# An antibody against a DUF1653 protein: recognition around an arginine

An arginine stands on a strand of the target, a DUF1653 domain-containing protein from Oscillospiraceae, just before a long loop bearing methionines and a lysine. The binder is an antibody Fv directed at this strand and loop. Every structure and binding outcome here is a computed prediction, and none is an experimental measurement.

Target: MAGRRICAGYYRRYDGKTVYVISTATDADTGEEIVIWTTYPFADVPRYCTSSKKSFCSFMEVNGERRAKYKRLMNMKISEAAIERLEDEGFRGPVRKRHCR

Starting antibody: VH: QVQLQQSGPELVRPGVSVKISCKGSGHTFTEYYMHWVRQSHVKSLEWIGVIDPDNGDTNYNQRFKGKATMTVDKSSSTAYLELARLTSEDSAIYYCSRRDYTRHILLDYWGQGTTLTVSS VL: DIMLTQSPLSLPVSLGDQASISCRSSQGVVEEFGVTYLEWYLQKPGQSPKLLIYKNSERYSGVPDRFSGSGSGTDFILKISRVEAEDLGVYYCFQTHGEIETFGGGTKLEIK

The two are predicted to dock like this:
């Protein structure tokens, strides 16, 4: 689990909300991998959040069942307008490439 | 010349498992999601699930959880569908199909199909 | 559950007729930032399905312009302006809503 590559794209969070993962990064102070994501629907003023990769890939119990904290929504595709918006804010390359190609 | 070549027909008894293969050629195997679909006389086409051949991530139709297991072998450019505890209701033609999500195409190329017959 | 309901189940035609095939989704499936992810396939006897239309209205490479797709919300239509013998077979619609992918039940286009 910890070695899993985190693809850019949409994820369903355990609470039912949807987020868009933009990329991963390395925390320069700790060396820890982090996951960078934003809310879906995309807000007019973007809000960018981070989670450690370890926490992002972890499991939790919901009503006695083990559930992944985030589940990849492989069939959901980011729109061109959303890509352009993210690029205007400095997120290039990753959102235009097919990250899990 | 994208081609998806599936393994040959299977005739099996109830209760066993079978593993169907789908070998991709003419494209970079890890760049395209692979989908599995079955076609029965009764239910027509049903989506089974999708696998990302680059990292093995999967999404399953809830109806096939516990029945179907999708895997890939990147070194042979081959996707696999394993079906467990077969019953006559699993008799169908099973297809692999490729997604090109960068062009917003859901299923652009299909394998030739693998006929599975489960009979007692 | 999201269901795609096709009608009619069987569509007898004469060559040269116009044909319309309906696909209705039980839920409106494109909510935001929307590309309409609806496709149409033709399956001829003994063959695997072949892509005709993607994104609701875009013809795939090599598909004749007598095929057109339209619709929005929950109601989608494939039209064939002049049926030819090569168009005979079973037509399926297919949709994604991000987690579940669903096929329609099929419409058989056949000579009357």
């Amino acid at each position: 689990m910890a070695g899993r590559r985190i693809c850019a794209g949409y994820y369903r969070r355990y609470d039912g909300k949807t987020v868009y993962v933009i990329s991963t990064a390395t925390d320069a102070d700790t060396g820890e991998e982090i996951v960078i994501w934003t809310t879906y629907p995309f807000a007019d003023v973007p809000r960018y959040c981070t989670s450690s990769k370890k926490s992002f890939c972890s499991f939790m119990e919901v009503n006695g069942e083990r559930r992944a904290k985030y589940k990849r929504l492989m069939n959901m595709k980011i729109s061109e307008a959303a890509i352009e918006r993210l690029e205007d804010e400095g997120f290039r390359g990753p959102v235009r490439k097919r990250h899990c190609r | 010349q994208v081609q998806l070549q599936q393994s040959g027909p299977e005739l099996v008894r109830p209760g066993v498992s079978v593993k169907i293969s789908c070998k991709g050629s003419g494209h970079t195997f890890t760049e395209y999601y692979m989908h599995w679909v079955r076609q029965s006389h009764v239910k027509s086409l049903e989506w089974i699930g999708v696998i990302d051949p680059d990292n093995g991530d999967t999404n399953y139709n809830q109806r096939f959880k516990g029945k179907a297991t999708m895997t890939v072998d990147k070194s042979s450019s081959t996707a696999y569908l394993e079906l467990a505890r077969l019953t006559s209701e699993d008799s169908a033609i099973y297809y692999c199909s490729r997604r090109d999500y960068t062009r917003h195409i859901l299923l652009d190329y299909w394998g030739q199909g693998t006929t599975l017959t489960v009979s007692s | 559950d999201i269901m795609l309901t096709q009608s009619p189940l069987s569509l007898p035609v004469s060559l040269g007729d116009q044909a319309s095939i309906s696909c209705r989704s039980s839920q409106g499936v494109v909510e935001e930032f929307g590309v309409t992810y609806l496709e149409w396939y033709l399956q001829k006897p003994g063959q695997s399905p072949k892509l005709l239309i993607y994104k609701n209205s875009e013809r795939y490479s090599g598909v004749p312009d007598r095929f057109s797709g339209s619709g929005s919300g929950t109601d989608f239509i494939l039209k064939i302006s002049r049926v030819e013998a090569e168009d005979l077979g079973v037509y399926y619609c297919f949709q994604t809503h991000g987690e579940i992918e669903t096929f329609g039940g099929g419409t058989k286009l056949e000579i009357k």

Numbering runs sequentially along each chain. Antibody residues are marked heavy-chain or light-chain, and all others belong to the target.

The arginine is R72. Initially it forms salt bridges with heavy-chain D52 and D57 and a hydrogen bond with heavy-chain Y33, while neighbouring M74 rests against heavy-chain Y33, V50 and N59. Each candidate is built on the baseline, the best design so far, and compared with it. Its mutations arrive together, so their individual effects can only be inferred.

## Heavy-chain V50→W; light-chain F33→V, T96→N

If we introduce heavy-chain V50→W with light-chain F33→V and T96→N, we see far looser predicted binding. No reliable pose emerges. Tryptophan may crowd M74 where valine fitted, while shrinking light-chain F33 may forfeit its contact with S79.

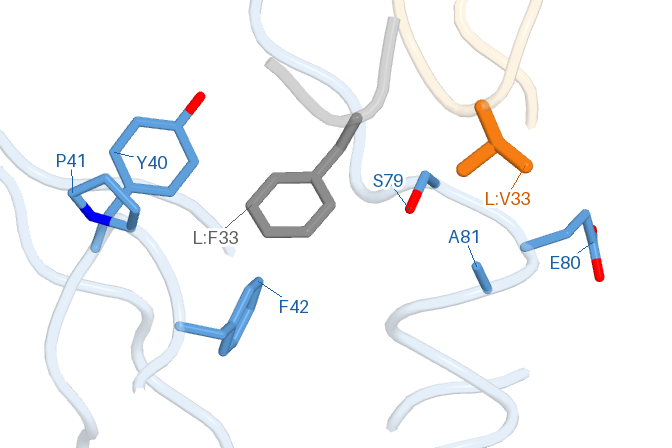
Light-chain F33→V overlaid on the baseline pose near target F42 and S79, with the old side chain gray, the new orange and target residues blue. These views use one predicted model apiece and draw its polar contacts as dashes; the text follows the consensus of the predictions, so the two can differ.

## Heavy-chain D54→T; light-chain E32→S, F33→Y

According to the prediction, heavy-chain D54→T with light-chain E32→S and F33→Y makes the antibody worse at holding the target. The tyrosine extends its contacts from S79 to F42, A81 and A82, and the serine only grazes the surface. Threonine, however, gives up the aspartate's salt bridge to R5, which plausibly outweighs the added packing.

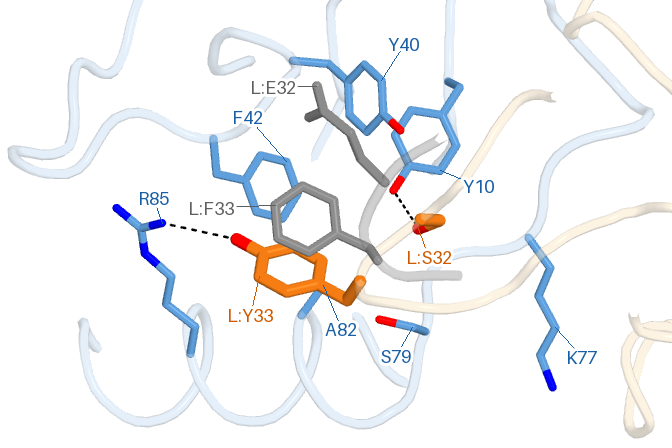
Light-chain F33→Y and E32→S near target Y40, F42 and S79.

## Heavy-chain Y32→W, D57→T, N59→S

Introducing heavy-chain Y32→W, D57→T and N59→S is expected to lower binding sharply, and the placement becomes uncertain. Heavy-chain Y32 has no stable contact to lose. More likely, threonine cannot replace the charge facing R72, and serine is too short to reproduce the asparagine's hydrogen bonds to the R72 and M74 backbone.

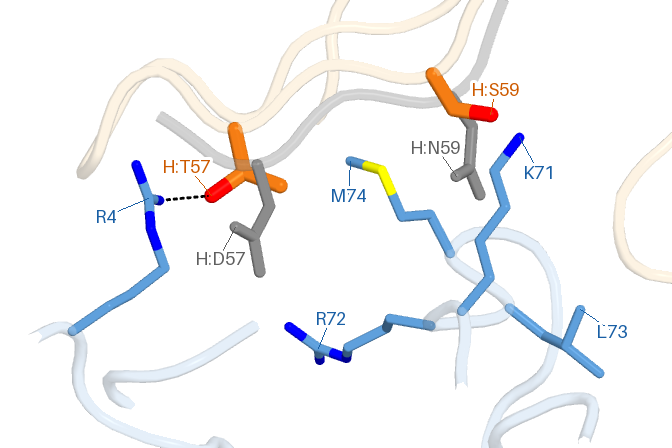
Heavy-chain N59→S and D57→T near target R72 and M74.

## Heavy-chain H35→Y, D54→Q, N59→F

Heavy-chain H35→Y, D54→Q and N59→F render the antibody much less potent in predicted binding, with no dependable pose. Phenylalanine cannot hydrogen-bond to the target backbone, and glutamine offers R5 no charge. The tyrosine also adds bulk where histidine skims N75.

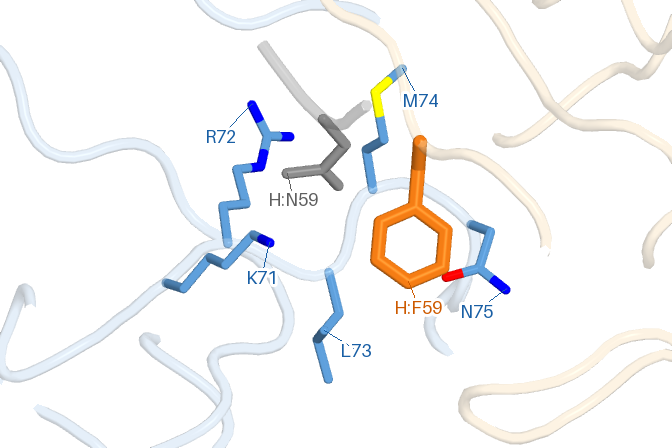
Heavy-chain N59→F near target R72, L73 and M74.

## Heavy-chain Y33→W, D52→L; light-chain F33→V

Against the baseline, heavy-chain Y33→W and D52→L with light-chain F33→V compute as far worse. The complex is left unresolved. Both heavy-chain mutations remove polar partners of R72, a hydroxyl and a carboxylate, and an arginine is costly to bury without such partners.

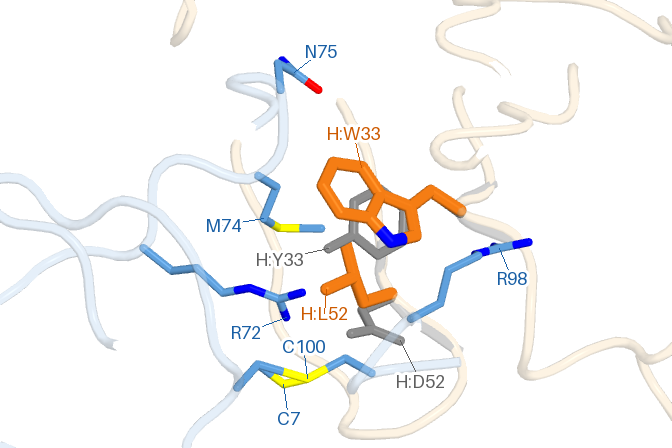
Heavy-chain Y33→W and D52→L overlaid on the baseline pose near target R72 and M74.

## Heavy-chain T102→Y, I105→T; light-chain E31→M

The candidate with heavy-chain T102→Y and I105→T and light-chain E31→M is set against the baseline, and its predicted binding is superior. In CDR-H3, tyrosine lies against K97 and R98 where threonine hardly reached the target; such long side chains offer a ring ample surface. In CDR-L1, methionine meets M76, replacing a glutamate without stable contacts. The new threonine only brushes K77.

The pose shifts. Heavy-chain R99 and light-chain E101 lose hydrogen bonds to N75, while light-chain T96 gains one to K77 and light-chain E32 settles against F42. The added nonpolar contact probably helps. This candidate becomes the baseline.

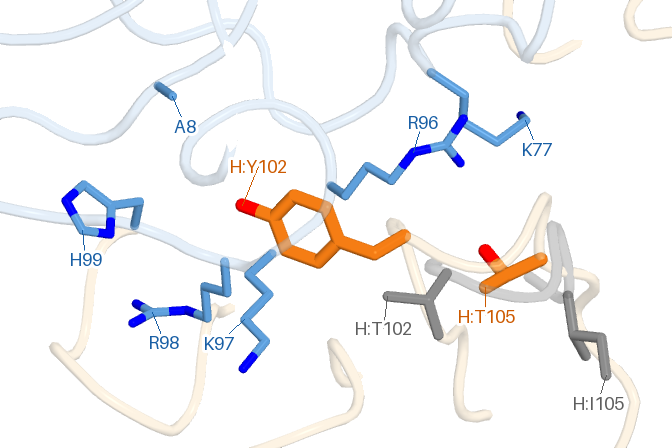
Heavy-chain T102→Y and I105→T near target K77, K97 and R98.

## Light-chain F33→H, G98→I, E99→K

If we introduce light-chain F33→H, G98→I and E99→K, predicted binding loosens greatly and no credible pose remains. In the baseline, the glutamate pairs with K71, so lysine would turn attraction into repulsion. Histidine is also a more polar partner than phenylalanine for F42, A81 and A82.

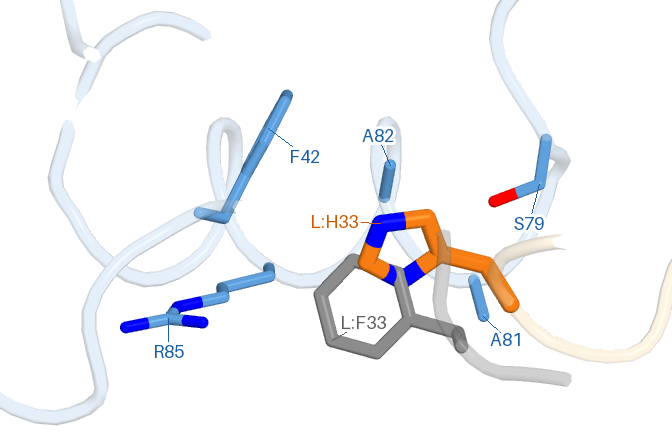
Light-chain F33→H near target F42, A81 and A82.

## Heavy-chain D57→A, T58→D; light-chain E99→R

According to the prediction, heavy-chain D57→A and T58→D with light-chain E99→R leave the antibody far worse at holding the target. Its position is again uncertain. The salt bridges to R72 and K71 both lose their acids, and an aspartate one position along, where threonine only grazes M74, apparently cannot compensate.

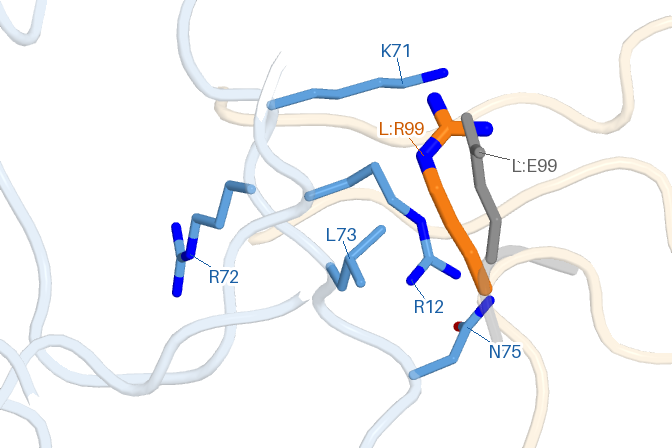
Light-chain E99→R overlaid on the baseline pose near target R12 and K71.

## Heavy-chain N55→S; light-chain E32→P, F33→D

Introducing heavy-chain N55→S with light-chain E32→P and F33→D should, by computation, lower binding steeply. No convincing complex forms. The asparagine is peripheral, so suspicion falls on CDR-L1: proline cannot reproduce the glutamate's hydrogen bond to the F42 backbone, and aspartate would put charge against a nonpolar patch.

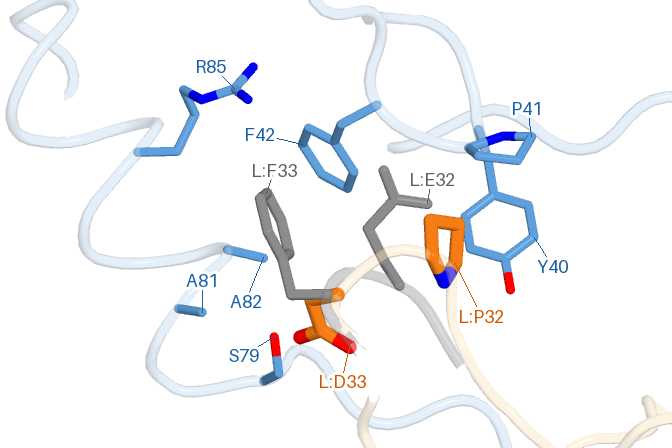
Light-chain E32→P and F33→D overlaid on the baseline pose near target Y40, F42 and A82.

## Heavy-chain D57→N, Y101→F; light-chain E32→R

Heavy-chain D57→N and Y101→F with light-chain E32→R render the antibody far less potent in modelled binding, without a trustworthy pose. Asparagine keeps the aspartate's shape but offers R72 no charge. The ring beside K77 loses its hydroxyl, and arginine may fit poorly along Y40, P41 and F42.

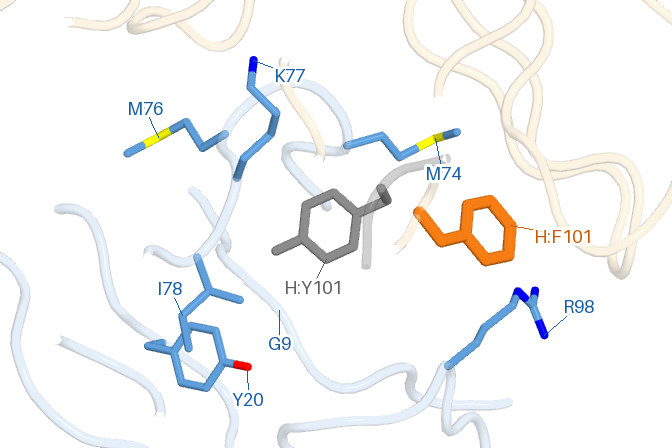
Heavy-chain Y101→F overlaid on the baseline pose near target K77 and R98.

## Heavy-chain D54→W, D57→Y, N59→H

Relative to the baseline, heavy-chain D54→W, D57→Y and N59→H are predicted to be much worse, and the antibody cannot be placed reliably. Rings replace the acids that pair with R5, R98 and R72, along with the backbone-binding asparagine. Aromatic bulk seems a poor substitute for this polar network in CDR-H2.

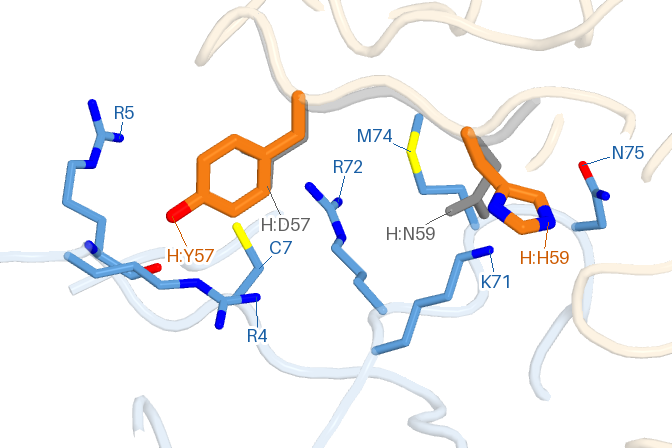
Heavy-chain N59→H and D57→Y overlaid on the baseline pose near target R72 and M74.

## Heavy-chain Y101→F; light-chain E32→Y, I100→F

The candidate with heavy-chain Y101→F and light-chain E32→Y and I100→F is compared with the baseline, and its computed binding is far inferior. The new tyrosine touches Y40 and M76 but lacks the hydrogen bond to the F42 backbone. Heavy-chain F101 contacts R98 instead of K77, and light-chain F100 stays marginal. Elsewhere, light-chain T96 loses its hydrogen bond to K77, light-chain E99 loses its salt bridge to K71, and heavy-chain K74 approaches the like-charged R5. The damage appears widely distributed.

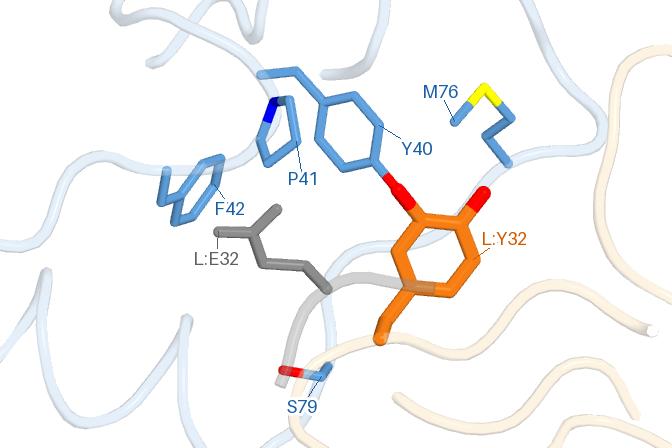
Light-chain E32→Y near target Y40, F42 and M76.

## Heavy-chain N55→D; light-chain E32→D, E101→T

If we introduce heavy-chain N55→D with light-chain E32→D and E101→T, we see tighter predicted binding. Heavy-chain D55 turns a glancing contact into a salt bridge with R72. The shorter light-chain D32 hydrogen-bonds to Y10 and S79 while still lying against Y40 and F42, and the threonine preserves contact with N75. These gains seem to outweigh the hydrogen bonds lost between heavy-chain Y33 and R72 and between light-chain T96 and K77. The baseline adopts all three mutations.

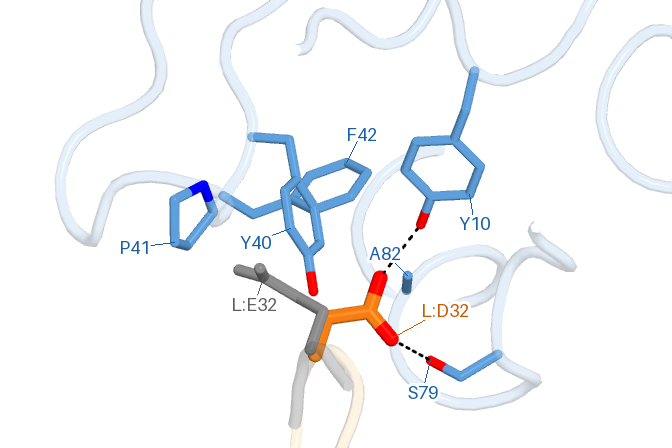
Light-chain E32→D near target Y10, Y40, F42 and S79.

## Heavy-chain D54→A; light-chain D32→N, G98→D

According to the prediction, heavy-chain D54→A with light-chain D32→N and G98→D makes the antibody worse at holding the target. Alanine abandons the salt bridges to R5 and R98. Asparagine trades hydrogen bonds with Y10 and S79 for one with the F42 backbone, and the new aspartate finds no firm partner. Light-chain M31 also loses its packing on Y10, Y40 and M76, so both charge pairing and nonpolar contact may contribute.

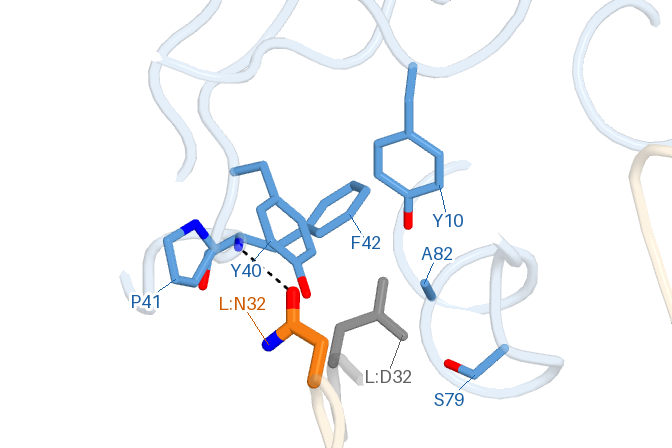
Light-chain D32→N near target Y10, F42 and S79.

## Heavy-chain N59→Q; light-chain F33→I, Y37→K

Introducing heavy-chain N59→Q with light-chain F33→I and Y37→K is predicted to lower binding drastically, leaving the pose undetermined. The tyrosine lies against K77 and hydrogen-bonds to the backbone of K77 and I78; lysine would bring like charges together there. Isoleucine lacks the flat face presented to A81, A82 and R85, and glutamine lengthens a backbone-binding side chain.

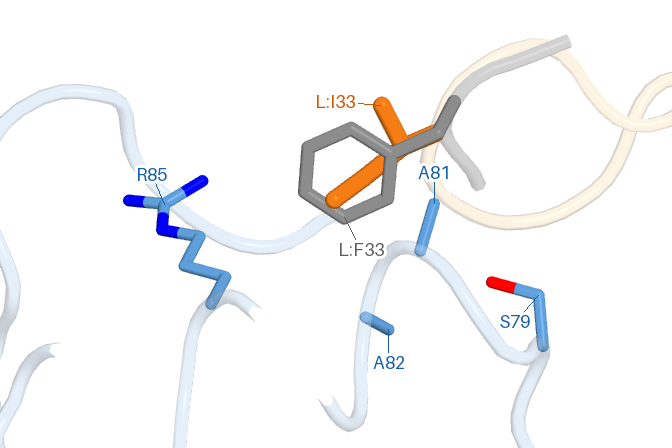
Light-chain F33→I near target A81, A82 and R85.

## Light-chain Y37→F, G98→M, I100→T

Light-chain Y37→F, G98→M and I100→T render the antibody more potent in predicted binding. Where glycine has no side chain, methionine reaches T18, Y40 and M76, the likeliest source of improvement. Phenylalanine gives up the tyrosine's hydrogen bonds but rests against K77 and S79, while threonine, like isoleucine, only skims N75.

Heavy-chain Y33 regains its hydrogen bond to R72 and the backbone of heavy-chain T105 bonds to K77, although light-chain D32 loses its bond to S79. This candidate becomes the baseline.

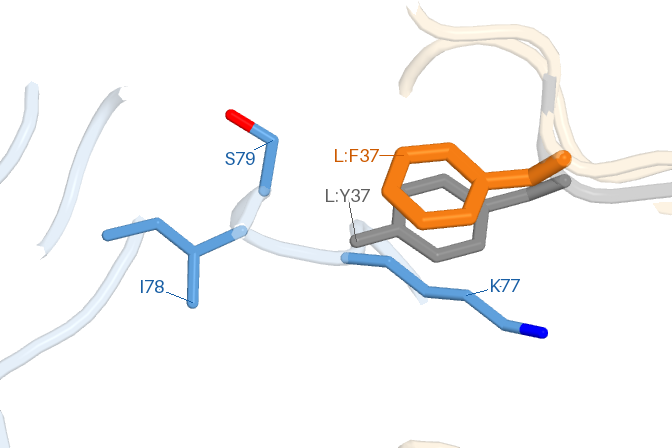
Light-chain Y37→F near target K77, I78 and S79.

## Heavy-chain Y33→W, Y102→F; light-chain M98→L

Against the baseline, heavy-chain Y33→W and Y102→F with light-chain M98→L compute as far worse. Tryptophan keeps M74 but loses the hydrogen bond to R72. Phenylalanine contacts K97 and R98 instead of R96 and K97, and heavy-chain Y101 loses R98. Leucine retains Y40 and M76 but misses T18, suggesting that methionine's reach matters. Conservative replacements can apparently add up to a large penalty.

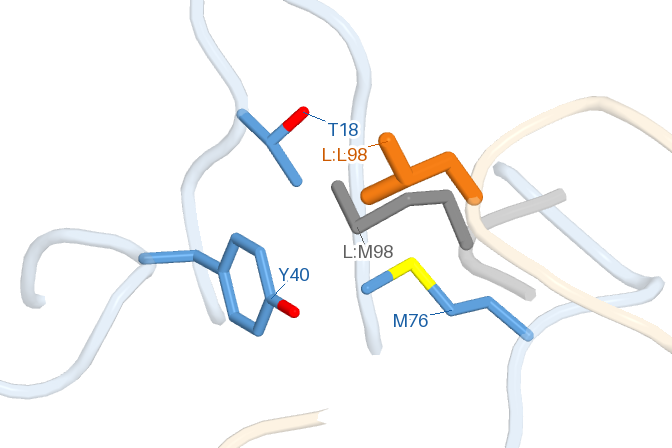
Light-chain M98→L near target T18, Y40 and M76.

## Heavy-chain N59→Q, Y101→W; light-chain F37→W

The candidate with heavy-chain N59→Q and Y101→W and light-chain F37→W is set against the baseline, and its predicted binding is inferior. Glutamine keeps the M74 backbone bond and adds bonds to N75, but releases the R72 backbone. Heavy-chain W101 adds K97 to its R98 contact, and light-chain W37 keeps K77 and S79. Heavy-chain T105 loses packing on K77, as does light-chain D32 on P41. These mixed changes do not clearly explain the decline.

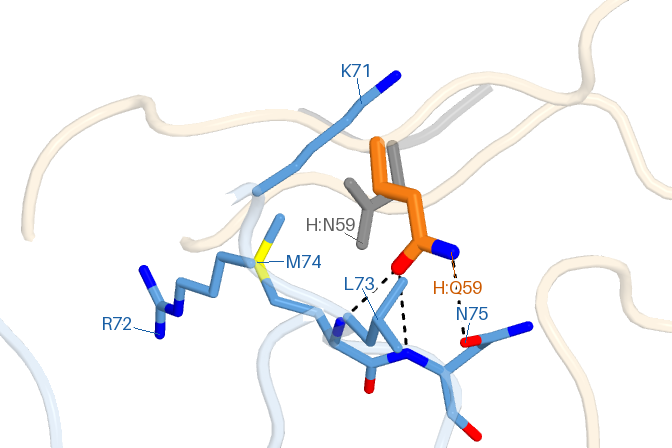
Heavy-chain N59→Q near target R72, M74 and N75.

## What the target asks of a binder

The best design carries heavy-chain N55→D, T102→Y and I105→T, and light-chain E31→M, E32→D, Y37→F, G98→M, I100→T and E101→T. Its predicted binding is far better than at the start, and its interface is modelled with confidence.

Final antibody: VH: QVQLQQSGPELVRPGVSVKISCKGSGHTFTEYYMHWVRQSHVKSLEWIGVIDPDDGDTNYNQRFKGKATMTVDKSSSTAYLELARLTSEDSAIYYCSRRDYYRHTLLDYWGQGTTLTVSS VL: DIMLTQSPLSLPVSLGDQASISCRSSQGVVMDFGVTFLEWYLQKPGQSPKLLIYKNSERYSGVPDRFSGSGSGTDFILKISRVEAEDLGVYYCFQTHMETTTFGGGTKLEIK

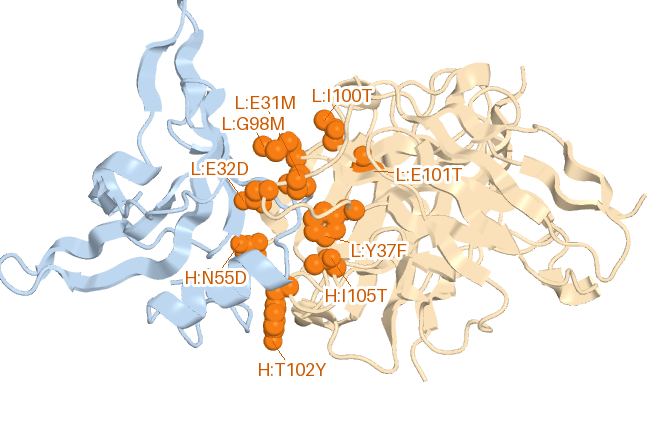
The final complex, with the target pale blue, the antibody pale orange and side chains that differ from the start as orange spheres.

The predictions favor acids facing the target's basic residues: heavy-chain D52, D55 and D57 around R72, heavy-chain D54 at R5, light-chain E99 at R12 and light-chain E39 at K77. They also favor heavy-chain Y33 and N59, which combine hydrogen bonding with packing on M74, and a compact valine at heavy-chain 50.

Around this polar centre, they favor flexible methionines at light-chain 31 and 98 against Y40 and M76, with a short acid at light-chain 32. Aromatic rings suit light-chain 33 against F42 and the helix at A81, light-chain 37 against K77, and heavy-chain 101 and 102 along R96, K97 and R98.

The predictions disfavor candidates that neutralize the CDR-H2 acids, put positive charge at light-chain 32, 37 or 99, remove the ring at light-chain 33, or crowd M74 with larger rings. Since no mutation is tested alone, these preferences remain inferences from combinations.